# Tuning a helical minibinder against a VOC family protein

A phenylalanine on a β-strand stands out at this site on the target, a VOC family protein from Bacteroidota. Around it lie aliphatic side chains, bordered by more polar loops.

Target sequence: MKSYIHHICLRSTDFDRTKEFYTNILGFPLAIDTNDLIIFVANNVFLAFKKADPRNKEFSSFSPFEVGLDHIAIACETEDELHRFTKKLANAGVENTGVKLDSVLNKLYVAFKDPDRIAWEFYMK

Starting 80-residue minibinder: SDELFERLRARADSLLEQARNSTDKQTRISLLLQAFEVAMRLQSLFGADDPRVKQVWAKAIATAKIVNPENLAQEEASQN

In silico complex, binder last:
Amino acid sequence: MKSYIHHICLRSTDFDRTKEFYTNILGFPLAIDTNDLIIFVANNVFLAFKKADPRNKEFSSFSPFEVGLDHIAIACETEDELHRFTKKLANAGVENTGVKLDSVLNKLYVAFKDPDRIAWEFYMK
Amino acid sequence: SDELFERLRARADSLLEQARNSTDKQTRISLLLQAFEVAMRLQSLFGADDPRVKQVWAKAIATAKIVNPENLAQEEASQN
Repeated sequence: MKSYIHHICLRSTDFDRTKEFYTNILGFPLAIDTNDLIIFVANNVFLAFKKADPRNKEFSSFSPFEVGLDHIAIACETEDELHRFTKKLANAGVENTGVKLDSVLNKLYVAFKDPDRIAWEFYMK
Repeated sequence: SDELFERLRARADSLLEQARNSTDKQTRISLLLQAFEVAMRLQSLFGADDPRVKQVWAKAIATAKIVNPENLAQEEASQN
């Protein structure tokens, strides 16, 4: 198979918070900015958000413990970059684990949450 | 090669120009996304640190800020 992930589409409860987070914290440029759809560029992948369905408010909460998405990891090129990003998360009040070691691959990472608690990792390449 | 770079850059420029000149929201979204796809391909082929690739990204991002359907809708409301 010669395919790759072209895009990922998630849901957001507040586009203004989501835009601020992904442009400022993650540094992903905004490609599409409309009332019903926002799309960022995450290197070679489009990262899209649609509005959470208001009819399902009770179910508009991310959980890594149910069938579905557990987390998304983005690659970090250097340890300096990882540590700088982790400090950036802390300074911005972003929920995160601090730098941890994945003993299976022997690689450092930091896990963190977006404003809707969607789980991310910044993970050493 | 430089020839491949220039062909892809020209395609991105054409898509961005078409997006600037289109009045249809869905057409603008499609053209912007296609231009960003070309920028992604250039980055994959030539590297993110290539100054020419950075220039293509900068132009695409700047164009998106100008022609994004949200920004256009605000301009239309302001003109009334």

Every structure and outcome here is computed, and none comes from measurement.

Initially, binder helix 2 lays L33, F36 and M40 against that phenylalanine, target F46, while binder I29 and L32 cover target I32. Helix 3 adds W57 against target V41 and N68 against target I32 and D33. Each variant is built on the best design so far, called the parent sequence. All mutations are in the binder.

## 1. F36W/E37Q

With F36W/E37Q, the binder ends up with worse predicted binding. In the parent sequence, F36 contacts target A31, V41 and F46, and E37 hydrogen-bonds to target H6. The variant has no reliable bound structure, so its contacts cannot explain the loss.

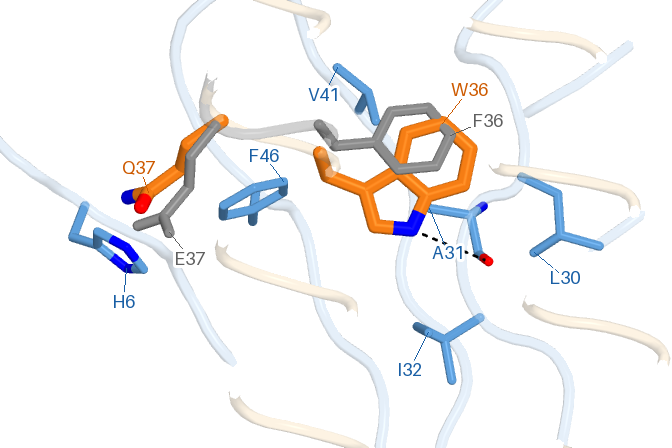
F36W/E37Q, with old side chains gray, new ones orange and target residues, including H6, V41 and F46, blue. Only one of the repeated predictions is pictured each time, with dashes for its possible hydrogen bonds; the description keeps to bonds found in a majority of the models.

## 2. L33A/N68Y

Benchmarked against the parent sequence, L33A/N68Y ranks lower for predicted binding. Binder L33 sits against target I32, I39 and F46, while N68 hydrogen-bonds to the backbone of target D33. The variant's placement is uncertain, but alanine may leave a cavity and tyrosine may be too long to keep that bond.

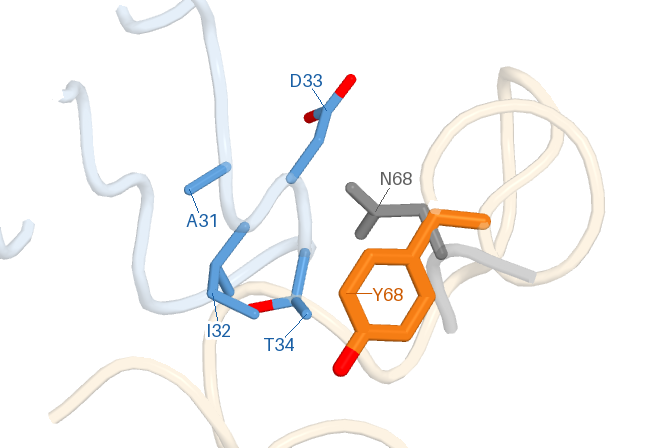
N68Y laid onto the parent's pose, beside target A31, I32, D33 and T34.

## 3. N21Q/E37Q

Here's the takeaway for N21Q/E37Q: predicted binding improves. Position 21, on helix 1, makes no lasting target contact either way. Q37 keeps the glutamate's hydrogen bond to target H6 and its contact with F46, and a neutral amide may be cheaper to bury beside that ring. Elsewhere, binder E70 gains a hydrogen bond to target N35, and N68 leaves target I32. Both mutations carry forward, their shares unknown.

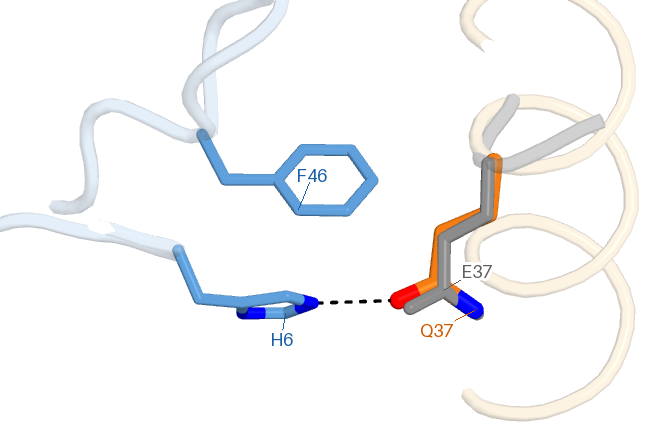
E37Q beside target H6 and F46.

## 4. F36W/P69Q

Here F36W/P69Q raises predicted binding greatly. The larger indole keeps target A31, V41 and F46 and also reaches P29. Q69 gives up the proline's contact with target T34, but removing proline may let helix 3 settle: binder N68 now hydrogen-bonds to the backbone of target A31 and regains I32, and binder L72 meets target D33. Binder E70 loses its bonds to target N35.

F36W also appears in the weaker variant 1, so its accompanying mutations evidently matter. This becomes the parent sequence.

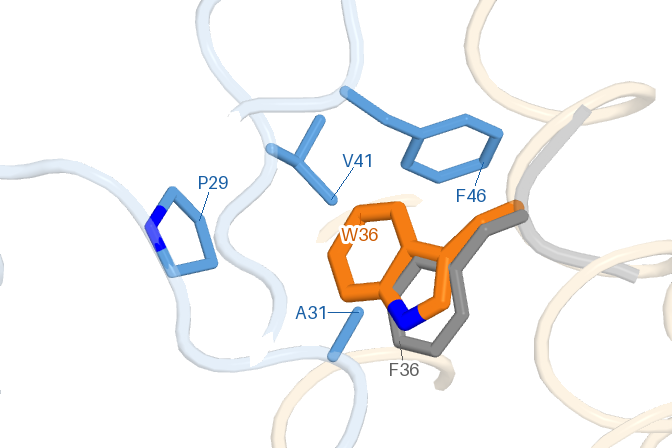
F36W among target P29, A31, V41 and F46.

## 5. L32H/L72F

As for L32H/L72F, the binder is predicted to bind far worse. H32 stays on target I32 and hydrogen-bonds to the A31 backbone, while binder N68 loses its own bond to A31, which suggests competition. F72 retains target D33 but not T34. A new hydrogen bond need not help when an existing one is lost.

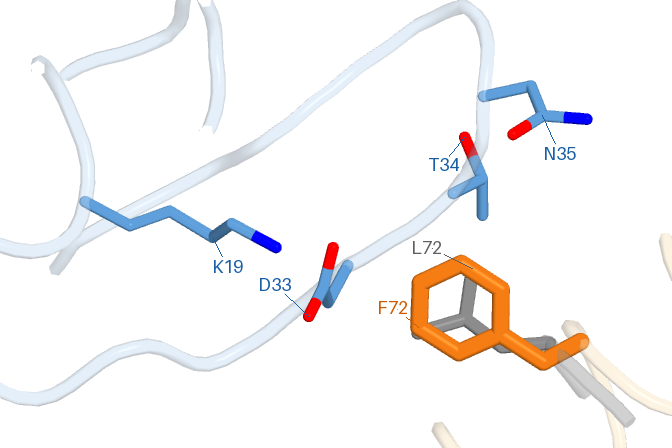
L72F with target K19, D33, T34 and N35.

## 6. A64S/Q69K

Compared with the parent sequence, A64S/Q69K ranks higher for predicted binding. A64, on helix 3, only grazes target L30 and A31. Serine rests against A31 and hydrogen-bonds to its backbone, plausibly satisfying a polar group with little added bulk. Position 69 holds no steady contact before or after, so the structure points to serine, though it is not tested alone. Both mutations are kept.

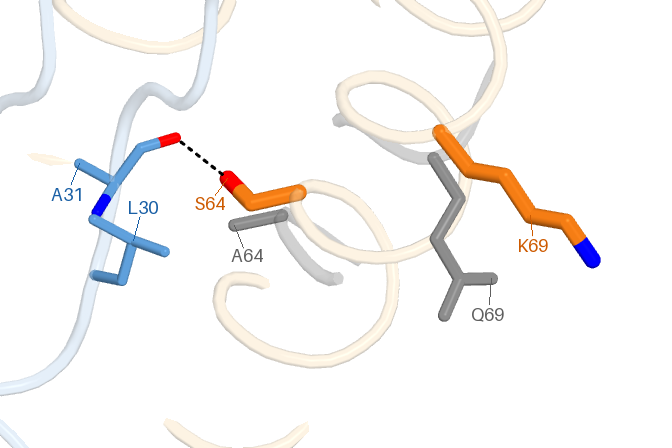
A64S/Q69K with target L30 and A31.

## 7. I29Y/N68V

The takeaway for I29Y/N68V is that predicted binding deteriorates sharply. Binder I29 touches target I32 and T34, and N68 bonds to the backbone of target A31 and D33. No dependable complex emerges for the variant. Valine's side chain cannot make those bonds, although the bulkier tyrosine could also contribute.

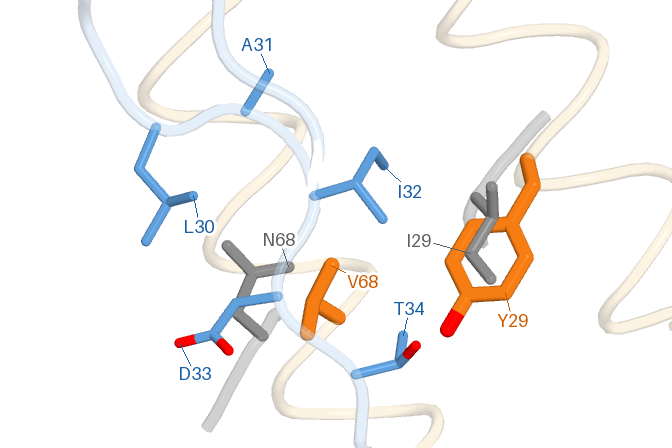
I29Y/N68V along target L30 through T34.

## 8. L33F/N68R

L33F/N68R lowers predicted binding steeply and leaves the binding mode unresolved. Phenylalanine may crowd the space that L33 fills among target I32, I39 and F46. Arginine can donate hydrogen bonds, but probably overshoots the backbone groups that the short asparagine reaches.

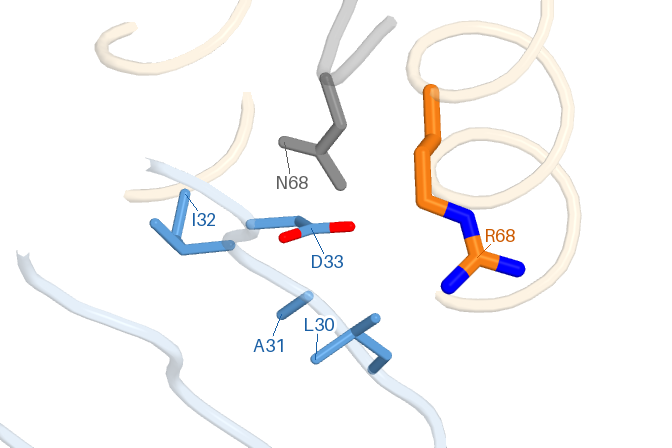
N68R near target L30, A31, I32 and D33.

## 9. Q37K/S64L

With Q37K/S64L, modelled binding ends up far worse, and the binder cannot be placed with confidence. Lysine puts a charge where Q37 meets target H6 and F46. Leucine removes the hydroxyl that bonds to target A31 and adds bulk close to the strand. Either could be responsible.

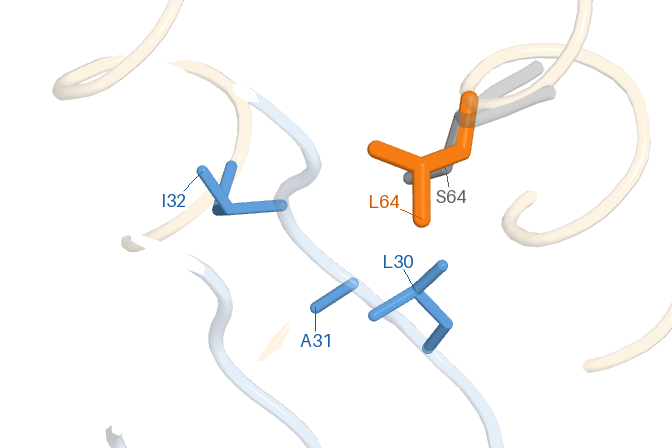
S64L laid onto the parent's pose, near target L30, A31 and I32.

## 10. S64M/L72F

Set against the parent sequence, S64M/L72F ranks far lower for predicted binding. Methionine cannot replace serine's bond to target A31, and phenylalanine may fit target D33 and T34 less well than leucine. With no trustworthy structure, crowding at 64 remains an inference, especially as L72F also features in variant 5.

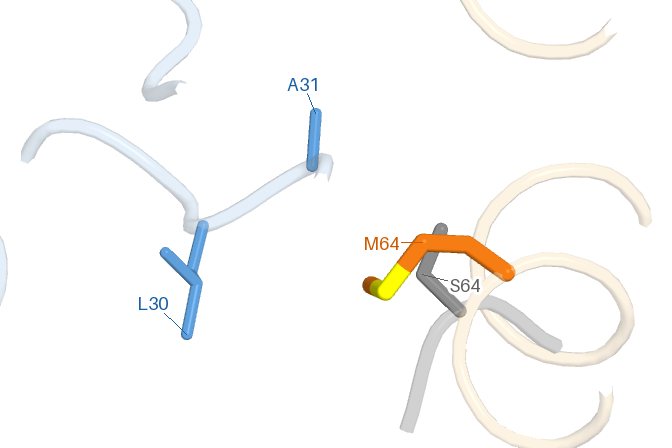
S64M beside target L30 and A31.

## 11. M40S/E75K

Here's the takeaway for M40S/E75K: predicted binding falls a long way. M40 spans target V41, N44, V45 and F46, whereas serine offers only a hydrogen bond to N44, probably leaving nonpolar surface uncovered. K75 still touches target N35 but lacks the glutamate's hydrogen bonds to it, and binder L72 slips off target D33. Removing a like charge near target D36 apparently does not compensate.

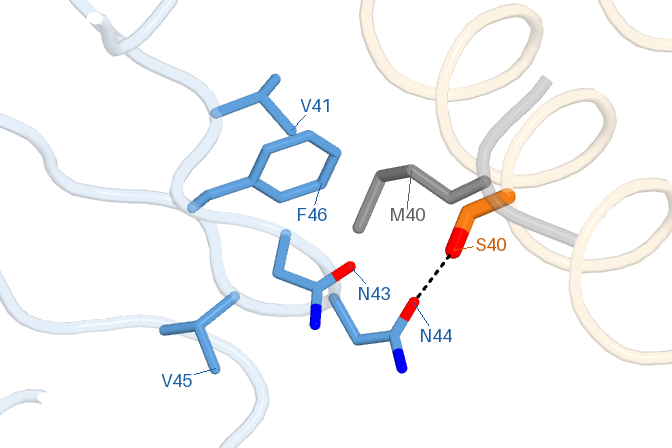
M40S with target V41 and N43 through F46.

## 12. K25Y/N68L

Here K25Y/N68L lowers computed binding severely, with no clear docking position. Tyrosine cannot form the salt bridge that K25 makes with target D36 in this parent. Leucine is about the size of asparagine but lacks its amide, hinting that position 68 needs hydrogen bonding as well as fit.

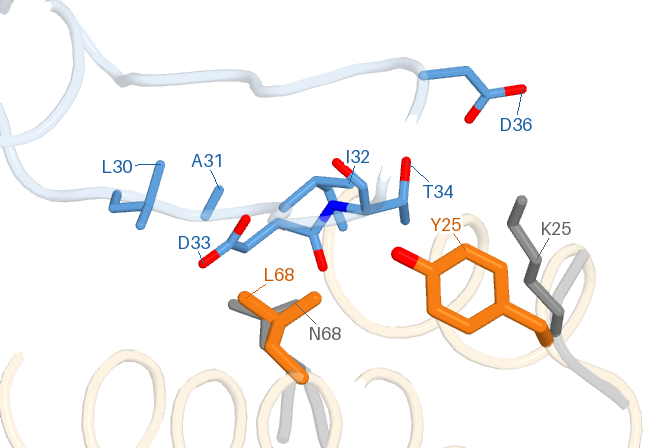
K25Y/N68L laid onto the parent's pose, with target residues including A31, D33 and D36.

## 13. L32F/L72E

As for L32F/L72E, the binder is expected to bind worse. F32 contacts target A31 instead of I32, and binder S64 loses its bond to A31, echoing the disturbance seen with H32. E72 abandons the leucine's contacts with target D33 and T34, perhaps repelled by the aspartate.

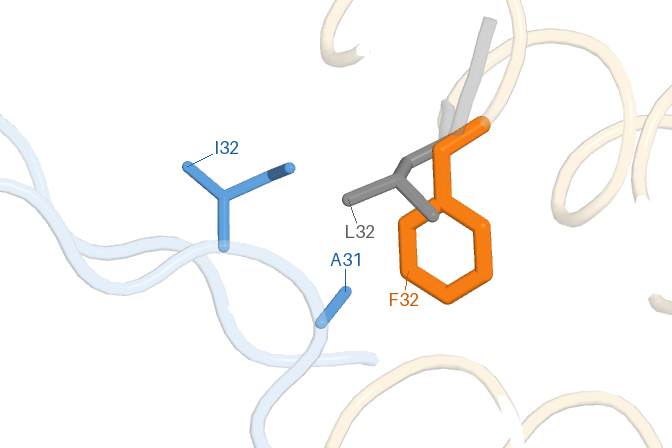
L32F beside target A31 and I32.

## 14. W36Y/M40K

Benchmarked against the parent sequence, W36Y/M40K ranks much lower for predicted binding. Tyrosine holds target A31, V41 and F46 but misses P29 and L30. K40 bonds to the backbone of target N44 while giving up V41, V45 and F46. Both mutations shrink hydrophobic coverage, the likely cost.

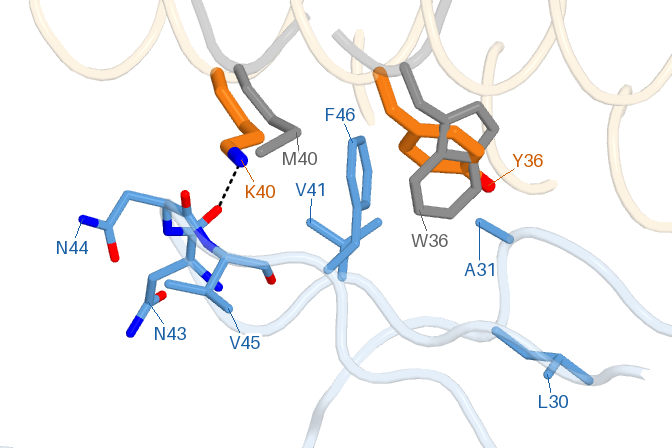
W36Y/M40K with target residues including A31, V41, N44 and F46.

## 15. K25L/E75I

The upshot of K25L/E75I is that predicted binding deteriorates. L25 merely brushes target T34 and has no salt bridge to D36. I75 stays against target N35 without the glutamate's hydrogen bonds. This polar loop seems to gain little from greasy partners.

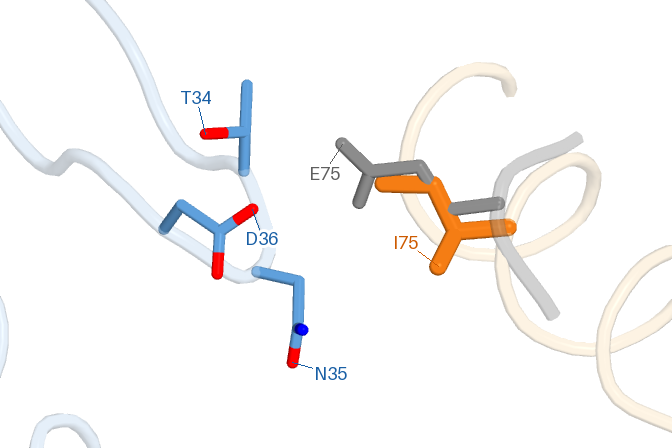
E75I near target T34, N35 and D36.

## 16. R28S/M40I

Here R28S/M40I raises predicted binding. Neither residue at 28 has a persistent target contact. I40 keeps target V41, N44 and F46 but drops V45, while binder W57 gains target P29, V41 and N43. The shorter, still hydrophobic side chain may let W57 come closer. Binder K25 and I29 leave target T34, and W36 leaves target L30. The mutations' effects cannot be separated, and both carry forward.

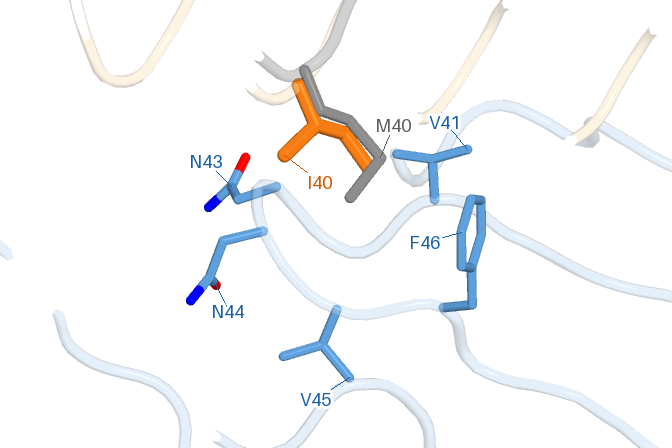
M40I with target V41 and N43 through F46.

## 17. I29Y/W36Y

With I29Y/W36Y, the binder ends up with weaker predicted binding. Y29 keeps target I32 and adds T34, but Y36 falls short of target P29. Binder W57 also loses target P29 and N43, and I40 trades target F46 for N43. As in variant 14, tyrosine appears to cover this patch less well than tryptophan.

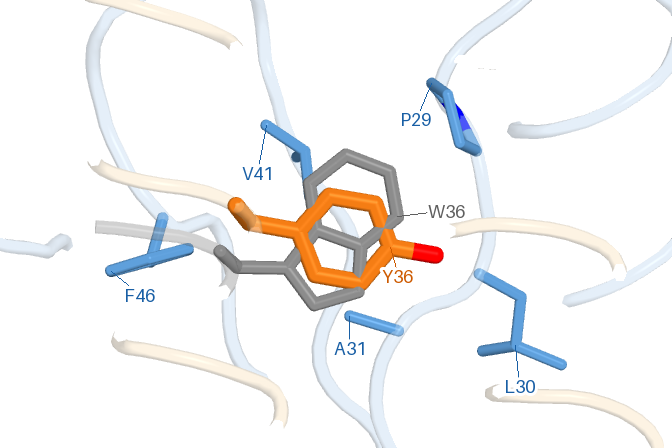
W36Y among target P29, L30, A31, V41 and F46.

## The resulting design and what the target wants

The best design is variant 16, which carries N21Q/R28S/F36W/E37Q/M40I/A64S/P69K. It is predicted to bind far better than the starting design, with a confidently modelled interface.

Final sequence: SDELFERLRARADSLLEQARQSTDKQTSISLLLQAWQVAIRLQSLFGADDPRVKQVWAKAIATSKIVNKENLAQEEASQN

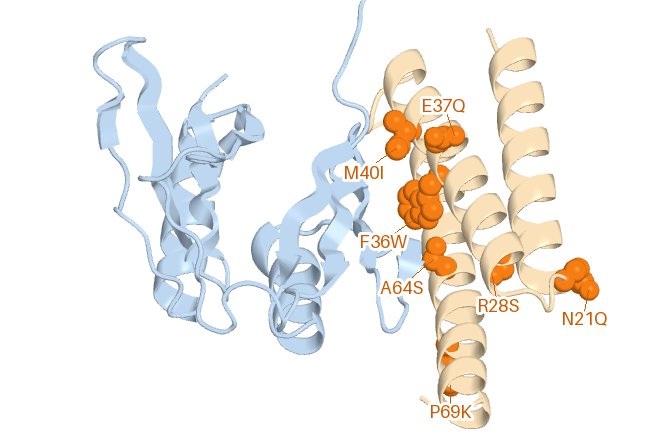
The final complex, with the target pale blue, the binder pale orange and side chains that differ from the start as orange spheres.

The predictions favor hydrophobic cover over the target's strands: binder I29, L32 and L33 on target I32, a broad W36 stretching from target P29 to F46, and an aliphatic I40 on target V41 and F46. Binder W57 and I61 extend that cover at target P29, and L72 rests on target D33 and T34.

They also favor well-placed polar groups: small S64 and N68 side chains bonding to the target backbone, a neutral Q37 at target H6, and E75 at target N35.

They disfavor rings at binder position 32, bulk at 64, polar residues at 40, tyrosine at 36, and replacing N68, L72 or E75. Because the mutations come in pairs, each preference is an inference, best supported where the pattern repeats, as it does at N68.